# Nanobody swaps against a stress-response A/B barrel protein

A tryptophan on a strand near the C-terminus lay where two of the starting nanobody's loops met the target, a stress-response A/B barrel domain-containing protein. All structures and binding effects described here were computed, and none was measured.

Target sequence: MMIARWSIEAKFGHKPEVVAEMQRWLREIGSQVGWTPERVRLLNGSIGARESTIQSEVEIADLAELDAVWRKLGSLDAHAAWSRALEPHVVSGTQRWDIFRVIG

Starting nanobody: QVQLVESGGGLVQPGGSLRLSCAASGSLDFNRIMGWYRQAPGKQRELVAHIFGLGSTNYADSVKGRFTISRDNAKNTVYLQMNSLKPEDTAVYYCNEAEPGYFNPYSYDESKIVSWGQGTQVTVSS

The predicted pose of the binder on its target:
């Protein structure tokens, strides 16, 4: 059992747009890859983490699930369009994936 | 951005092999797409191969089955094993690093290349 977490920094003043795009991703794209709103947690920094930080977190069975999702996203025109819509609102170069093993 | 330095180029006979190395000055992590391009005299630079953070690879049709890209994150190095070399493989080979598309580290886009090495010459004698 693993956790896949994606992080991105919103540009100053653009956090509402980033949040809206992430929520739209879950409604329109996430279901096509099995990452529904019931499975995905969206987080915004509060204390310790910056208020500009937005994260998506999902529990996955293994790396094979993650690989399959990422391959499927590459075939979806809706994901490519979403990525272009997101770009003006985020700080370039700040995205990252982190993958964790669940030990508890 | 890391600095990238290629090595391992040289002169080789048709049918021979070479292994190119690309040393990075900083840590390679799985969020980076690493790749090799080549440029023959009078031609445009073209993709040879790239490798994603989880180890998935993509190759140009002209080298598939003959070339293998790999990465060793502990050594901060990317490799290109070139087998069954042909005169058409003669080129300067460049290592590069690219940022992936948003949310999908398998999204590759040439416009997102952020670093290039200086190149290493490979010459396959005819």
């Amino acid at each position: 059992m693993m956790i896949a977490r994606w992080s991105i920094e919103a540009k100053f003043g653009h956090k509402p747009e980033v949040v809206a795009e992430m929520q739209r991703w879950l409604r329109e794209i996430g279901s096509q890859v099995g990452w529904t709103p019931e499975r995905v947690r969206l987080l915004n920094g509060s204390i310790g983490a910056r208020e500009s930080t937005i994260q998506s977190e999902v529990e996955i069975a293994d790396l094979a699930e993650l690989d399959a999702v990422w391959r499927k996203l590459g075939s979806l025109d809706a994901h490519a369009a979403w990525s272009r819509a997101l770009e003006p609102h985020v700080v370039s170069g700040t995205q990252r994936w982190d993958i964790f093993r669940v030990i508890g | 951005q890391v600095q990238l330095v290629e090595s391992g180029g040289g002169l080789v006979q048709p049918g021979g092999s070479l292994r190119l190395s690309c040393a990075a000055s900083g840590s390679l992590d799985f969020n980076r797409i690493m790749g090799w391009y080549r440029q023959a005299p009078g031609k445009q630079r073209e993709l040879v191969a790239h490798i994603f953070g989880l180890g998935s690879t993509n190759y140009a049709d002209s080298v598939k089955g003959r070339f293998t890209i790999s990465r060793d994150n502990a050594k901060n190095t990317v490799y290109l094993q070139m087998n069954s070399l042909k005169p058409e493989d003669t080129a300067v080979y460049y290592c590069n690093e690219a940022e992936p598309g948003y949310f999908n580290p398998y999204s590759y886009d040439e416009s997102k290349i952020v670093s290039w090495g200086q190149g290493t010459q490979v010459t396959v004698s005819s």

Residues were numbered sequentially along each chain, not by an antibody scheme. The tryptophan was target W97, on an aromatic-rich surface formed by strands and helices. From the binder's CDR3, F103 reached in among target tryptophans, P105 lay against target W70 and W97, and K112 formed a salt bridge with target E87. Binder CDR1 met target R96 and W97, while CDR2 faced the target helix bearing W70 and R71. Each trial made one or more swaps in the working design, meaning the best binder so far, and was compared with it.

1. Y102L replaced a CDR3 tyrosine that rested against target W6, I8, L86, E87, V90 and Q95 and made a backbone hydrogen bond to target H79. Computed binding was about level, and the swap was not kept. Leucine retained most of these contacts but lost target I8 and H79, and binder N104 left target L73. A smaller hydrophobic side chain was apparently enough for this largely nonpolar patch.

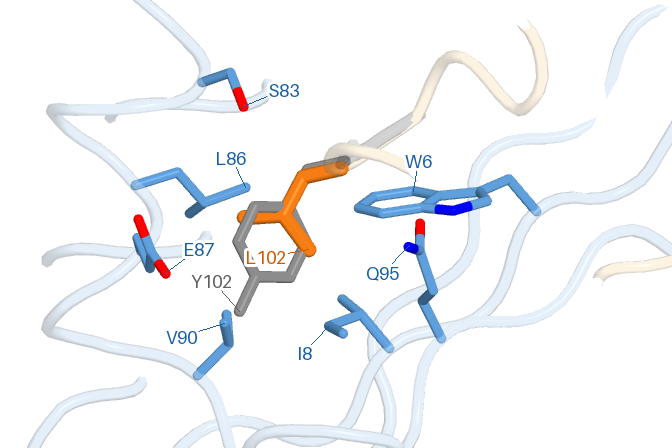
Y102L is shown near target W6, I8, L86 and V90, with the old side chain gray, the new one orange and target residues blue. Dashes in these pictures mark polar contacts in a single prediction; the description keeps to bonds found in a majority of the models.

2. P100D changed a CDR3 proline whose backbone hydrogen-bonded to target Q95. The variant underperformed in silico and was dropped. Aspartate kept that bond, but binder G101 and F103 lost their backbone bonds to the same glutamine, despite some new packing elsewhere. Proline's ring restricts the backbone and may have helped align the loop with the target.

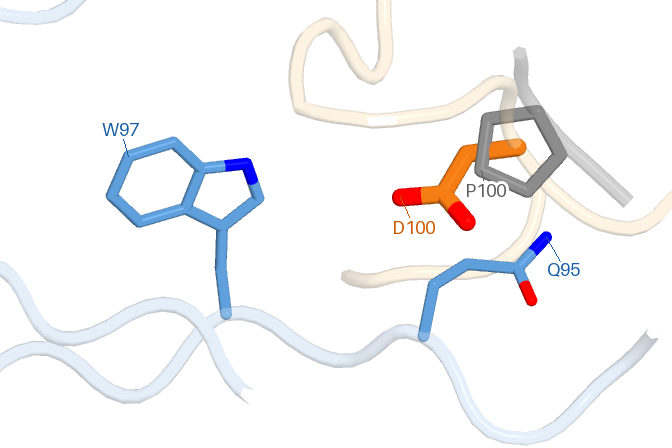
P100D is shown beside target Q95 and W97.

3. G53M gave a side chain to a CDR2 glycine that had no lasting contact with the target. The modelled interface improved, and the swap entered the working design. Methionine lay against target W70 and W97, and binder L54 gained target L66 and D67. Meanwhile, binder F30 left target W70, and binder S56 lost its hydrogen bond to target R71. The benefit may have come from covering the tryptophans or from settling the loop once its flexible glycine was gone.

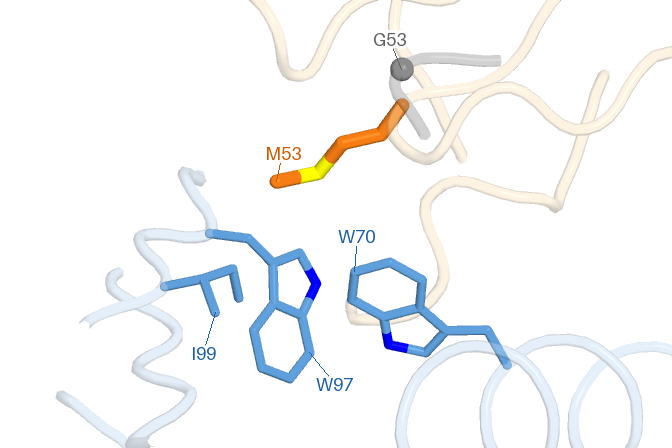
G53M is shown with target W70, W97 and I99.

4. Y106I removed a CDR3 tyrosine that hydrogen-bonded to target D67 and lay along target D67, W70 and R71. This was predicted to weaken binding, so tyrosine stayed. Isoleucine still touched target W70 and R71 but lost D67 entirely, and binder L54 and N104 gave up some of their helix contacts. A short, branched side chain probably lacked both the reach and the hydrogen-bond donor that this surface favored.

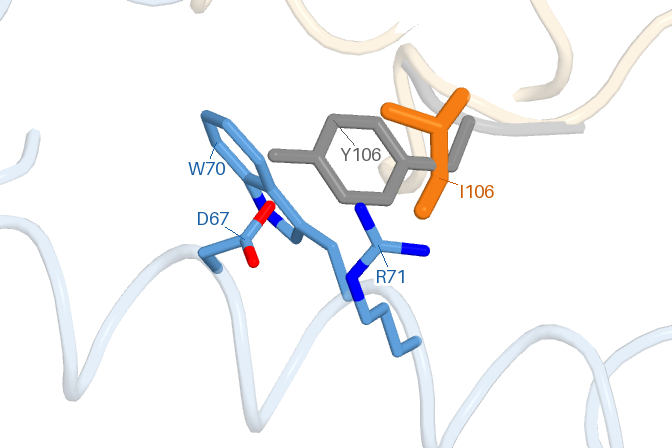
Y106I is shown beside target D67, W70 and R71.

5. L54M/E99V/P100V altered CDR2 and CDR3 together. Binder L54 had contacted target L66, D67 and W70, E99 had grazed target G93 and Q95, and the P100 backbone had bonded to target Q95. Computed binding went down, and the set was discarded. Methionine missed target L66, while V99 met target G93 and V100 kept the backbone bond. Binder G101 lost its bond to target Q95, and F103 lost target L73 and H79. The resemblance to trial 2 suggested a cost for removing proline, but no swap was isolated.

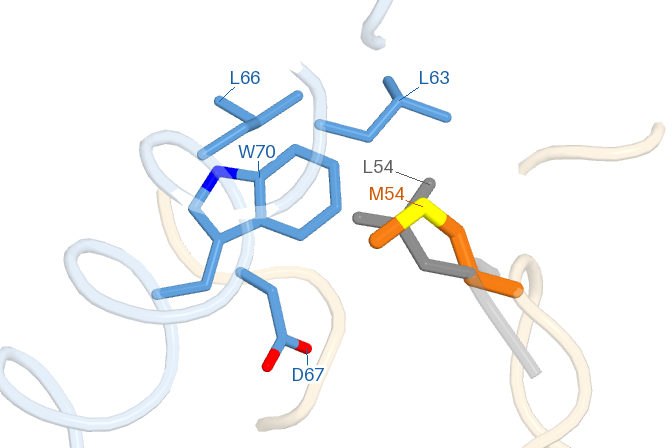
L54M is shown with target L63, L66, D67 and W70.

6. M53A trimmed the CDR2 methionine that covered target W70 and W97. By the model, the variant was about as likely to bind, and methionine was retained. Alanine only brushed target W70, while binder F30 picked up target W97. The gain in trial 3 therefore may have owed more to replacing glycine than to methionine's long side chain, although F30 could also have compensated.

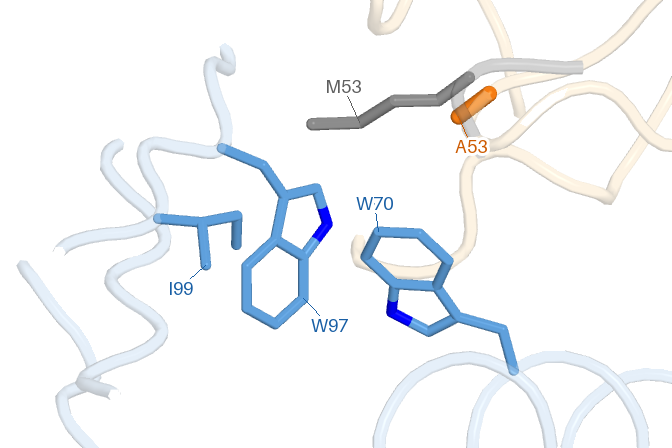
M53A is shown near target W70, W97 and I99.

7. F103W enlarged the CDR3 phenylalanine nestled among target W6, W25, W35, L73, H79, W82 and W97, with backbone bonds to target Q95 and W97. The modelled interface deteriorated sharply, and the swap was rejected. Tryptophan reached target M22 and S56 but lost target W35, L73 and H79, along with the bond to Q95. The double ring was probably too bulky to sit as phenylalanine had, and contacts gained elsewhere did not make up for it.

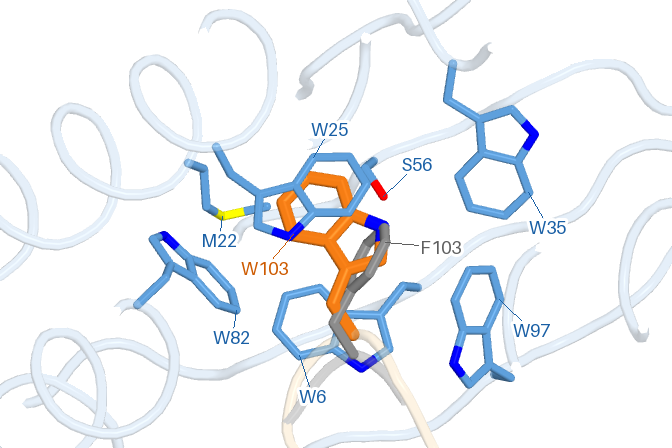
F103W is shown among target W6, M22, W25, W35, W82 and W97.

8. S56R lengthened the binder's CDR2 serine, which by then only skimmed target D67 and R71. The variant outperformed in silico and became the working design. Arginine lay against target R71, and binder L54 gained target L63. Neighboring positive charges would ordinarily be a liability, but arginines can stack their flat ends. Such packing, or the extra leucine contact, may have outweighed the repulsion.

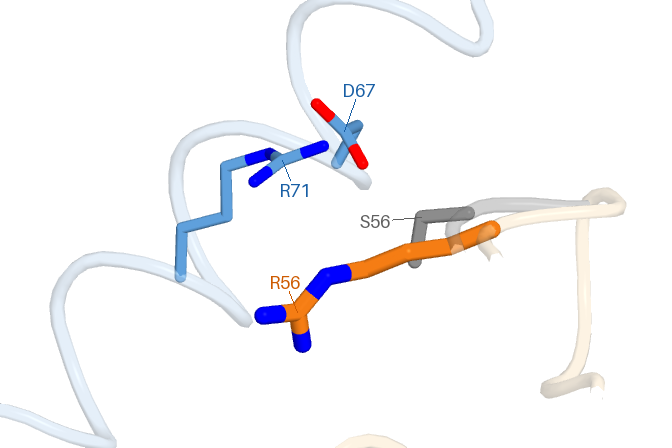
Binder swap S56R is shown beside target D67 and R71.

9. F30M/N31K/P100A combined swaps in CDR1 and CDR3. Binder F30 had lightly touched target R96, N31 had lain against target R96 and W97 and hydrogen-bonded to the latter's backbone, and the P100 backbone had bonded to target Q95. Computed binding fell steeply, and none was kept. Methionine made no stable contact, lysine retained only packing against target W97, and alanine kept the backbone bond. The salt bridge from binder D29 to target R96 also disappeared. Lysine's charge near that arginine was a plausible cause, though inseparable from the other swaps.

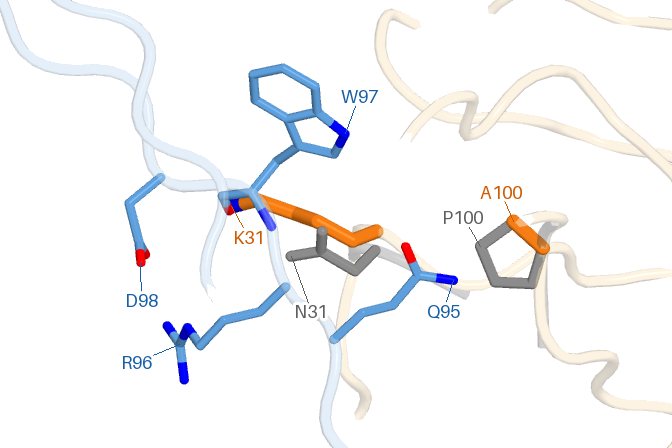
N31K/P100A is shown with target Q95, R96, W97 and D98.

10. F30D/Y102L/Y108F also spanned CDR1 and CDR3. Binder F30 had grazed target R96, Y102 had covered target W6, I8, L86, E87 and V90 with a backbone bond to H79, and Y108 had no consistent target partner. The combination was predicted to strengthen binding, and all three swaps were carried forward. Leucine contacted target L86, E87, V90 and Q95, while binder D30 and F108 held no steady contact. The contacts did not explain the gain, and Y102L alone had been neutral in an earlier background.

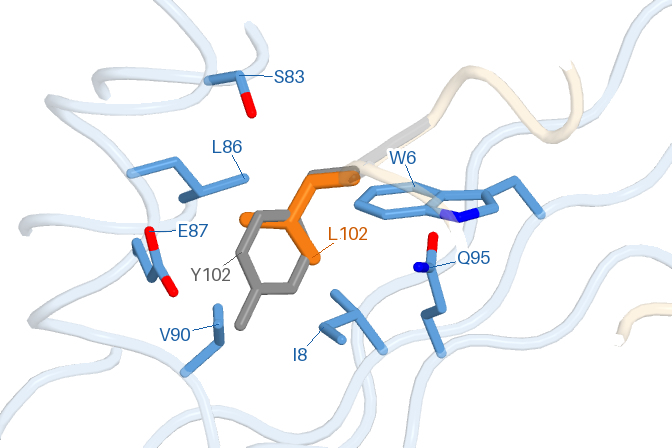
Y102L is shown with target W6, I8, L86, E87, V90 and Q95.

11. Y106N put a small polar residue in place of the CDR3 tyrosine that spanned target D67, W70 and R71 and hydrogen-bonded to D67. The design was less likely to bind, by the model, and was set aside. Asparagine made only glancing contact with those residues, and binder L54 lost target L63, although binder D30 gained a salt bridge to target R96. Taken with trial 4, this suggested that neither polarity nor hydrophobicity alone could stand in for tyrosine.

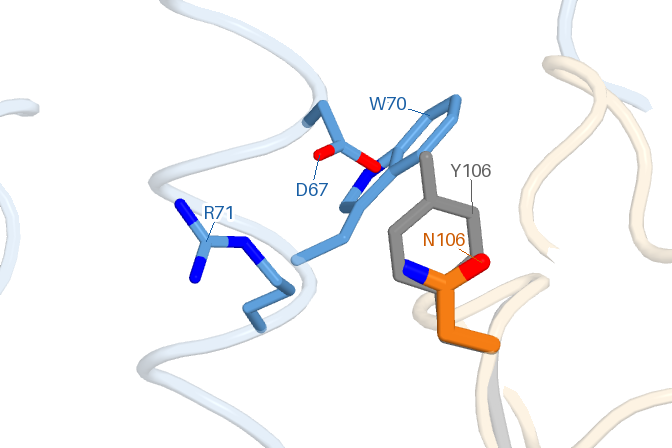
Y106N is shown near target D67, W70 and R71.

12. G101S added a small side chain to a CDR3 glycine whose backbone bonded to target Q95. Computed binding hardly moved, so glycine remained. Serine preserved the bond, and binder L102 gained packing against target W6 and a backbone bond to target S83. The position seemed to act mainly through its backbone, with room for serine.

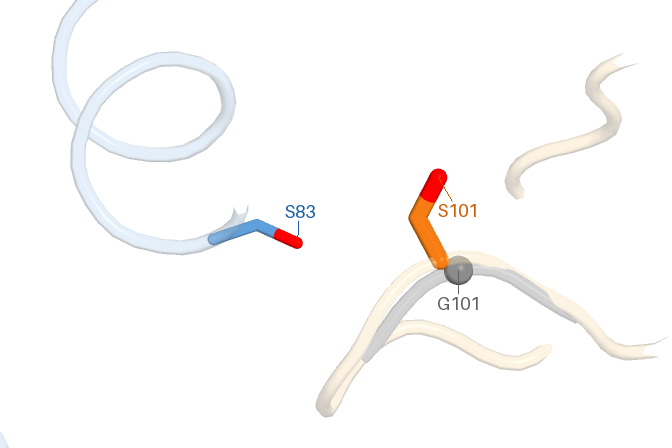
G101S is shown beside target S83.

13. N104P replaced a CDR3 asparagine that leaned on target W70 and hydrogen-bonded to its backbone. The variant underperformed by a wide margin in silico and was dropped. Proline touched target W70, L73 and H79 but could not donate the hydrogen bond, and binder E99 and G101 lost their bonds to target Q95. Its rigid ring probably distorted the loop, at a cost that broader packing did not repay.

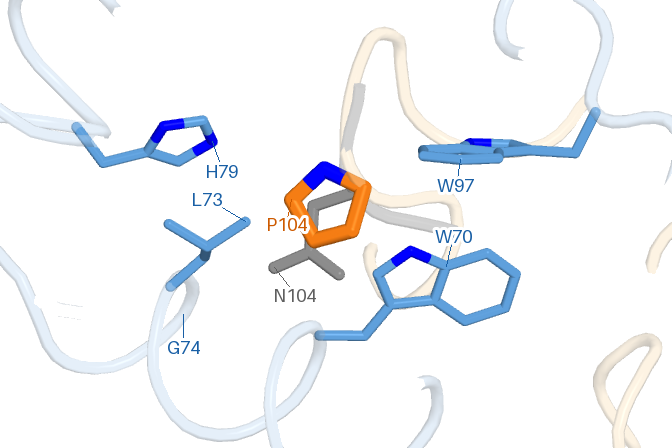
N104P is shown with target W70, L73, G74, H79 and W97.

14. S107E introduced a negative charge at a CDR3 position with no persistent target contact. The modelled interface was neither better nor worse, and the swap was not adopted. Glutamate just reached target H79, and binder N104 regained target L73. The position was probably too peripheral to matter much.

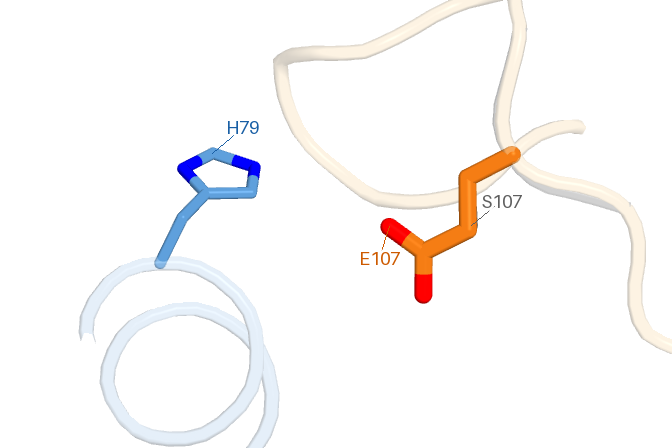
S107E is shown near target H79.

15. F103Y added a hydroxyl to the CDR3 ring seated among target W6, W25, W35, L73, H79, W82 and W97. Predicted binding was essentially unchanged, and phenylalanine stayed. Tyrosine hydrogen-bonded to the target's S56 and kept the backbone bonds to target Q95 and W97, though it lost target L73. The new bond may have just offset the cost of burying a polar group.

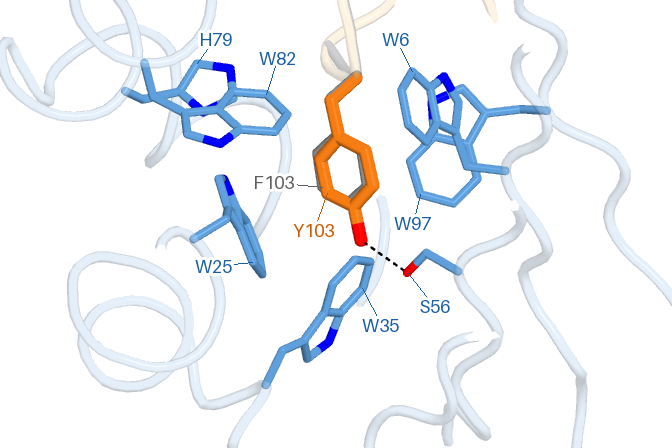
F103Y is shown among target W6, W25, W35, S56, W82 and W97.

16. N31Q extended the CDR1 asparagine that contacted target R96 and W97 and bonded to the W97 backbone. The variant performed comparably in silico, leaving the working design as it was. Glutamine reproduced those contacts, while binder L102 gained target W6 and binder L54 lost target L63 and L66. The amide group appeared to matter more than the exact side-chain length.

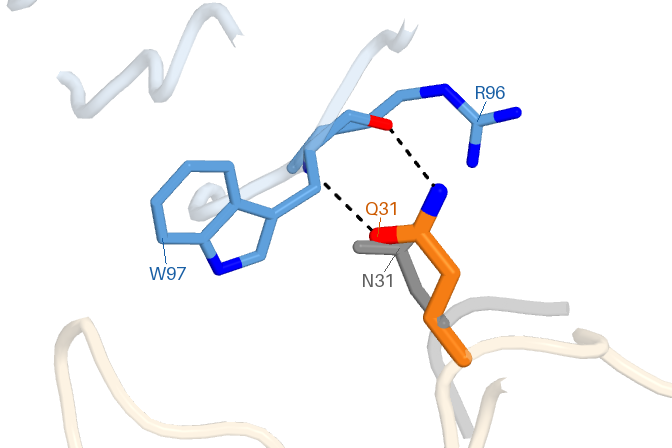
N31Q is shown beside target R96 and W97.

17. D29N/L102V/Y106F made conservative swaps in CDR1 and CDR3. Binder D29 had formed a salt bridge with target R96, L102 had contacted target L86, E87, V90 and Q95, and Y106 had bonded to target D67 while lying along W70 and R71. The design was far less likely to bind, by the model, and was rejected. Asparagine reduced the salt bridge to a hydrogen bond, valine sat against target W6, W82 and E87, and phenylalanine kept only target W70. Binder L54 also lost target L63 and L66. These losses probably added up, but their shares were unknown.

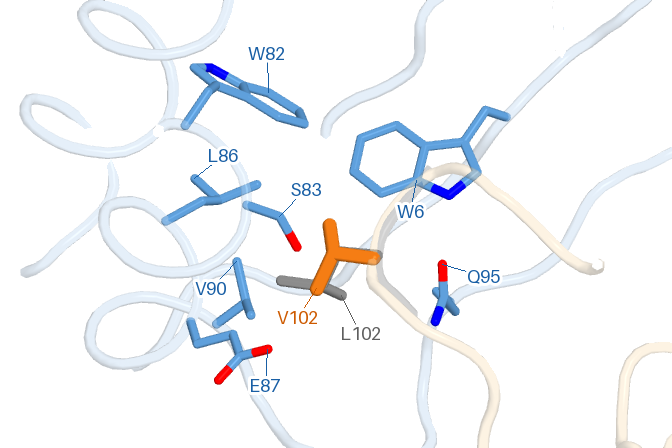
L102V is shown with target W6, W82, L86, E87, V90 and Q95.

The best design overall was the one from trial 10, carrying F30D/G53M/S56R/Y102L/Y108F. It far outperformed the starting nanobody in silico, and its interface was predicted with confidence.

Final nanobody: QVQLVESGGGLVQPGGSLRLSCAASGSLDDNRIMGWYRQAPGKQRELVAHIFMLGRTNYADSVKGRFTISRDNAKNTVYLQMNSLKPEDTAVYYCNEAEPGLFNPYSFDESKIVSWGQGTQVTVSS

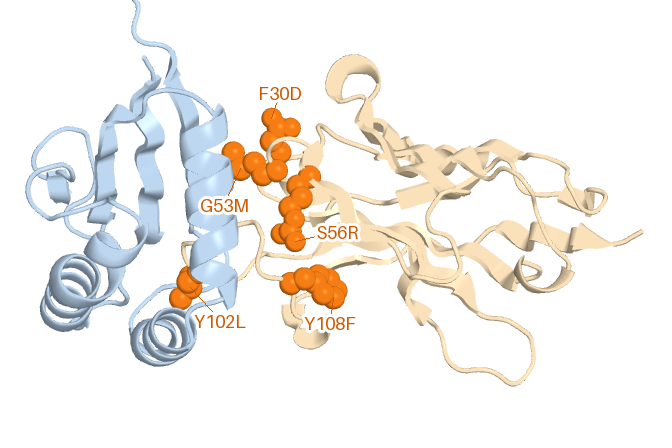
The whole final complex is shown with the target pale blue, the binder pale orange and the side chains that differ from the start as orange spheres.

The predictions favored a binder that placed a single aromatic ring, phenylalanine or tyrosine, at position 103 in the target's tryptophan-lined pocket. Around it, they favored a CDR3 backbone bonded to target Q95 and W97, with proline at binder position 100, glycine or serine at 101, and leucine or tyrosine at 102. Binder N104 and Y106 tied the loop to the target helix through hydrogen bonds to W70 and D67, and no tested replacement matched either. Binder P105 and K112 also made contacts but were never varied.

In CDR2, the model preferred methionine at 53 over glycine, with alanine doing about as well, and arginine over serine at 56, while L54 covered the target helix. In CDR1, the favored designs kept an acid at 29 facing target R96 and an amide at 31 facing the target W97 backbone, although the evidence against losing either came only from combined swaps.

The predictions argued against tryptophan at binder position 103, proline at 104, aspartate at 100, and isoleucine or asparagine at 106. New contacts alone were a poor guide to computed binding, and they never made up for losing CDR3's backbone hydrogen bonds to target Q95.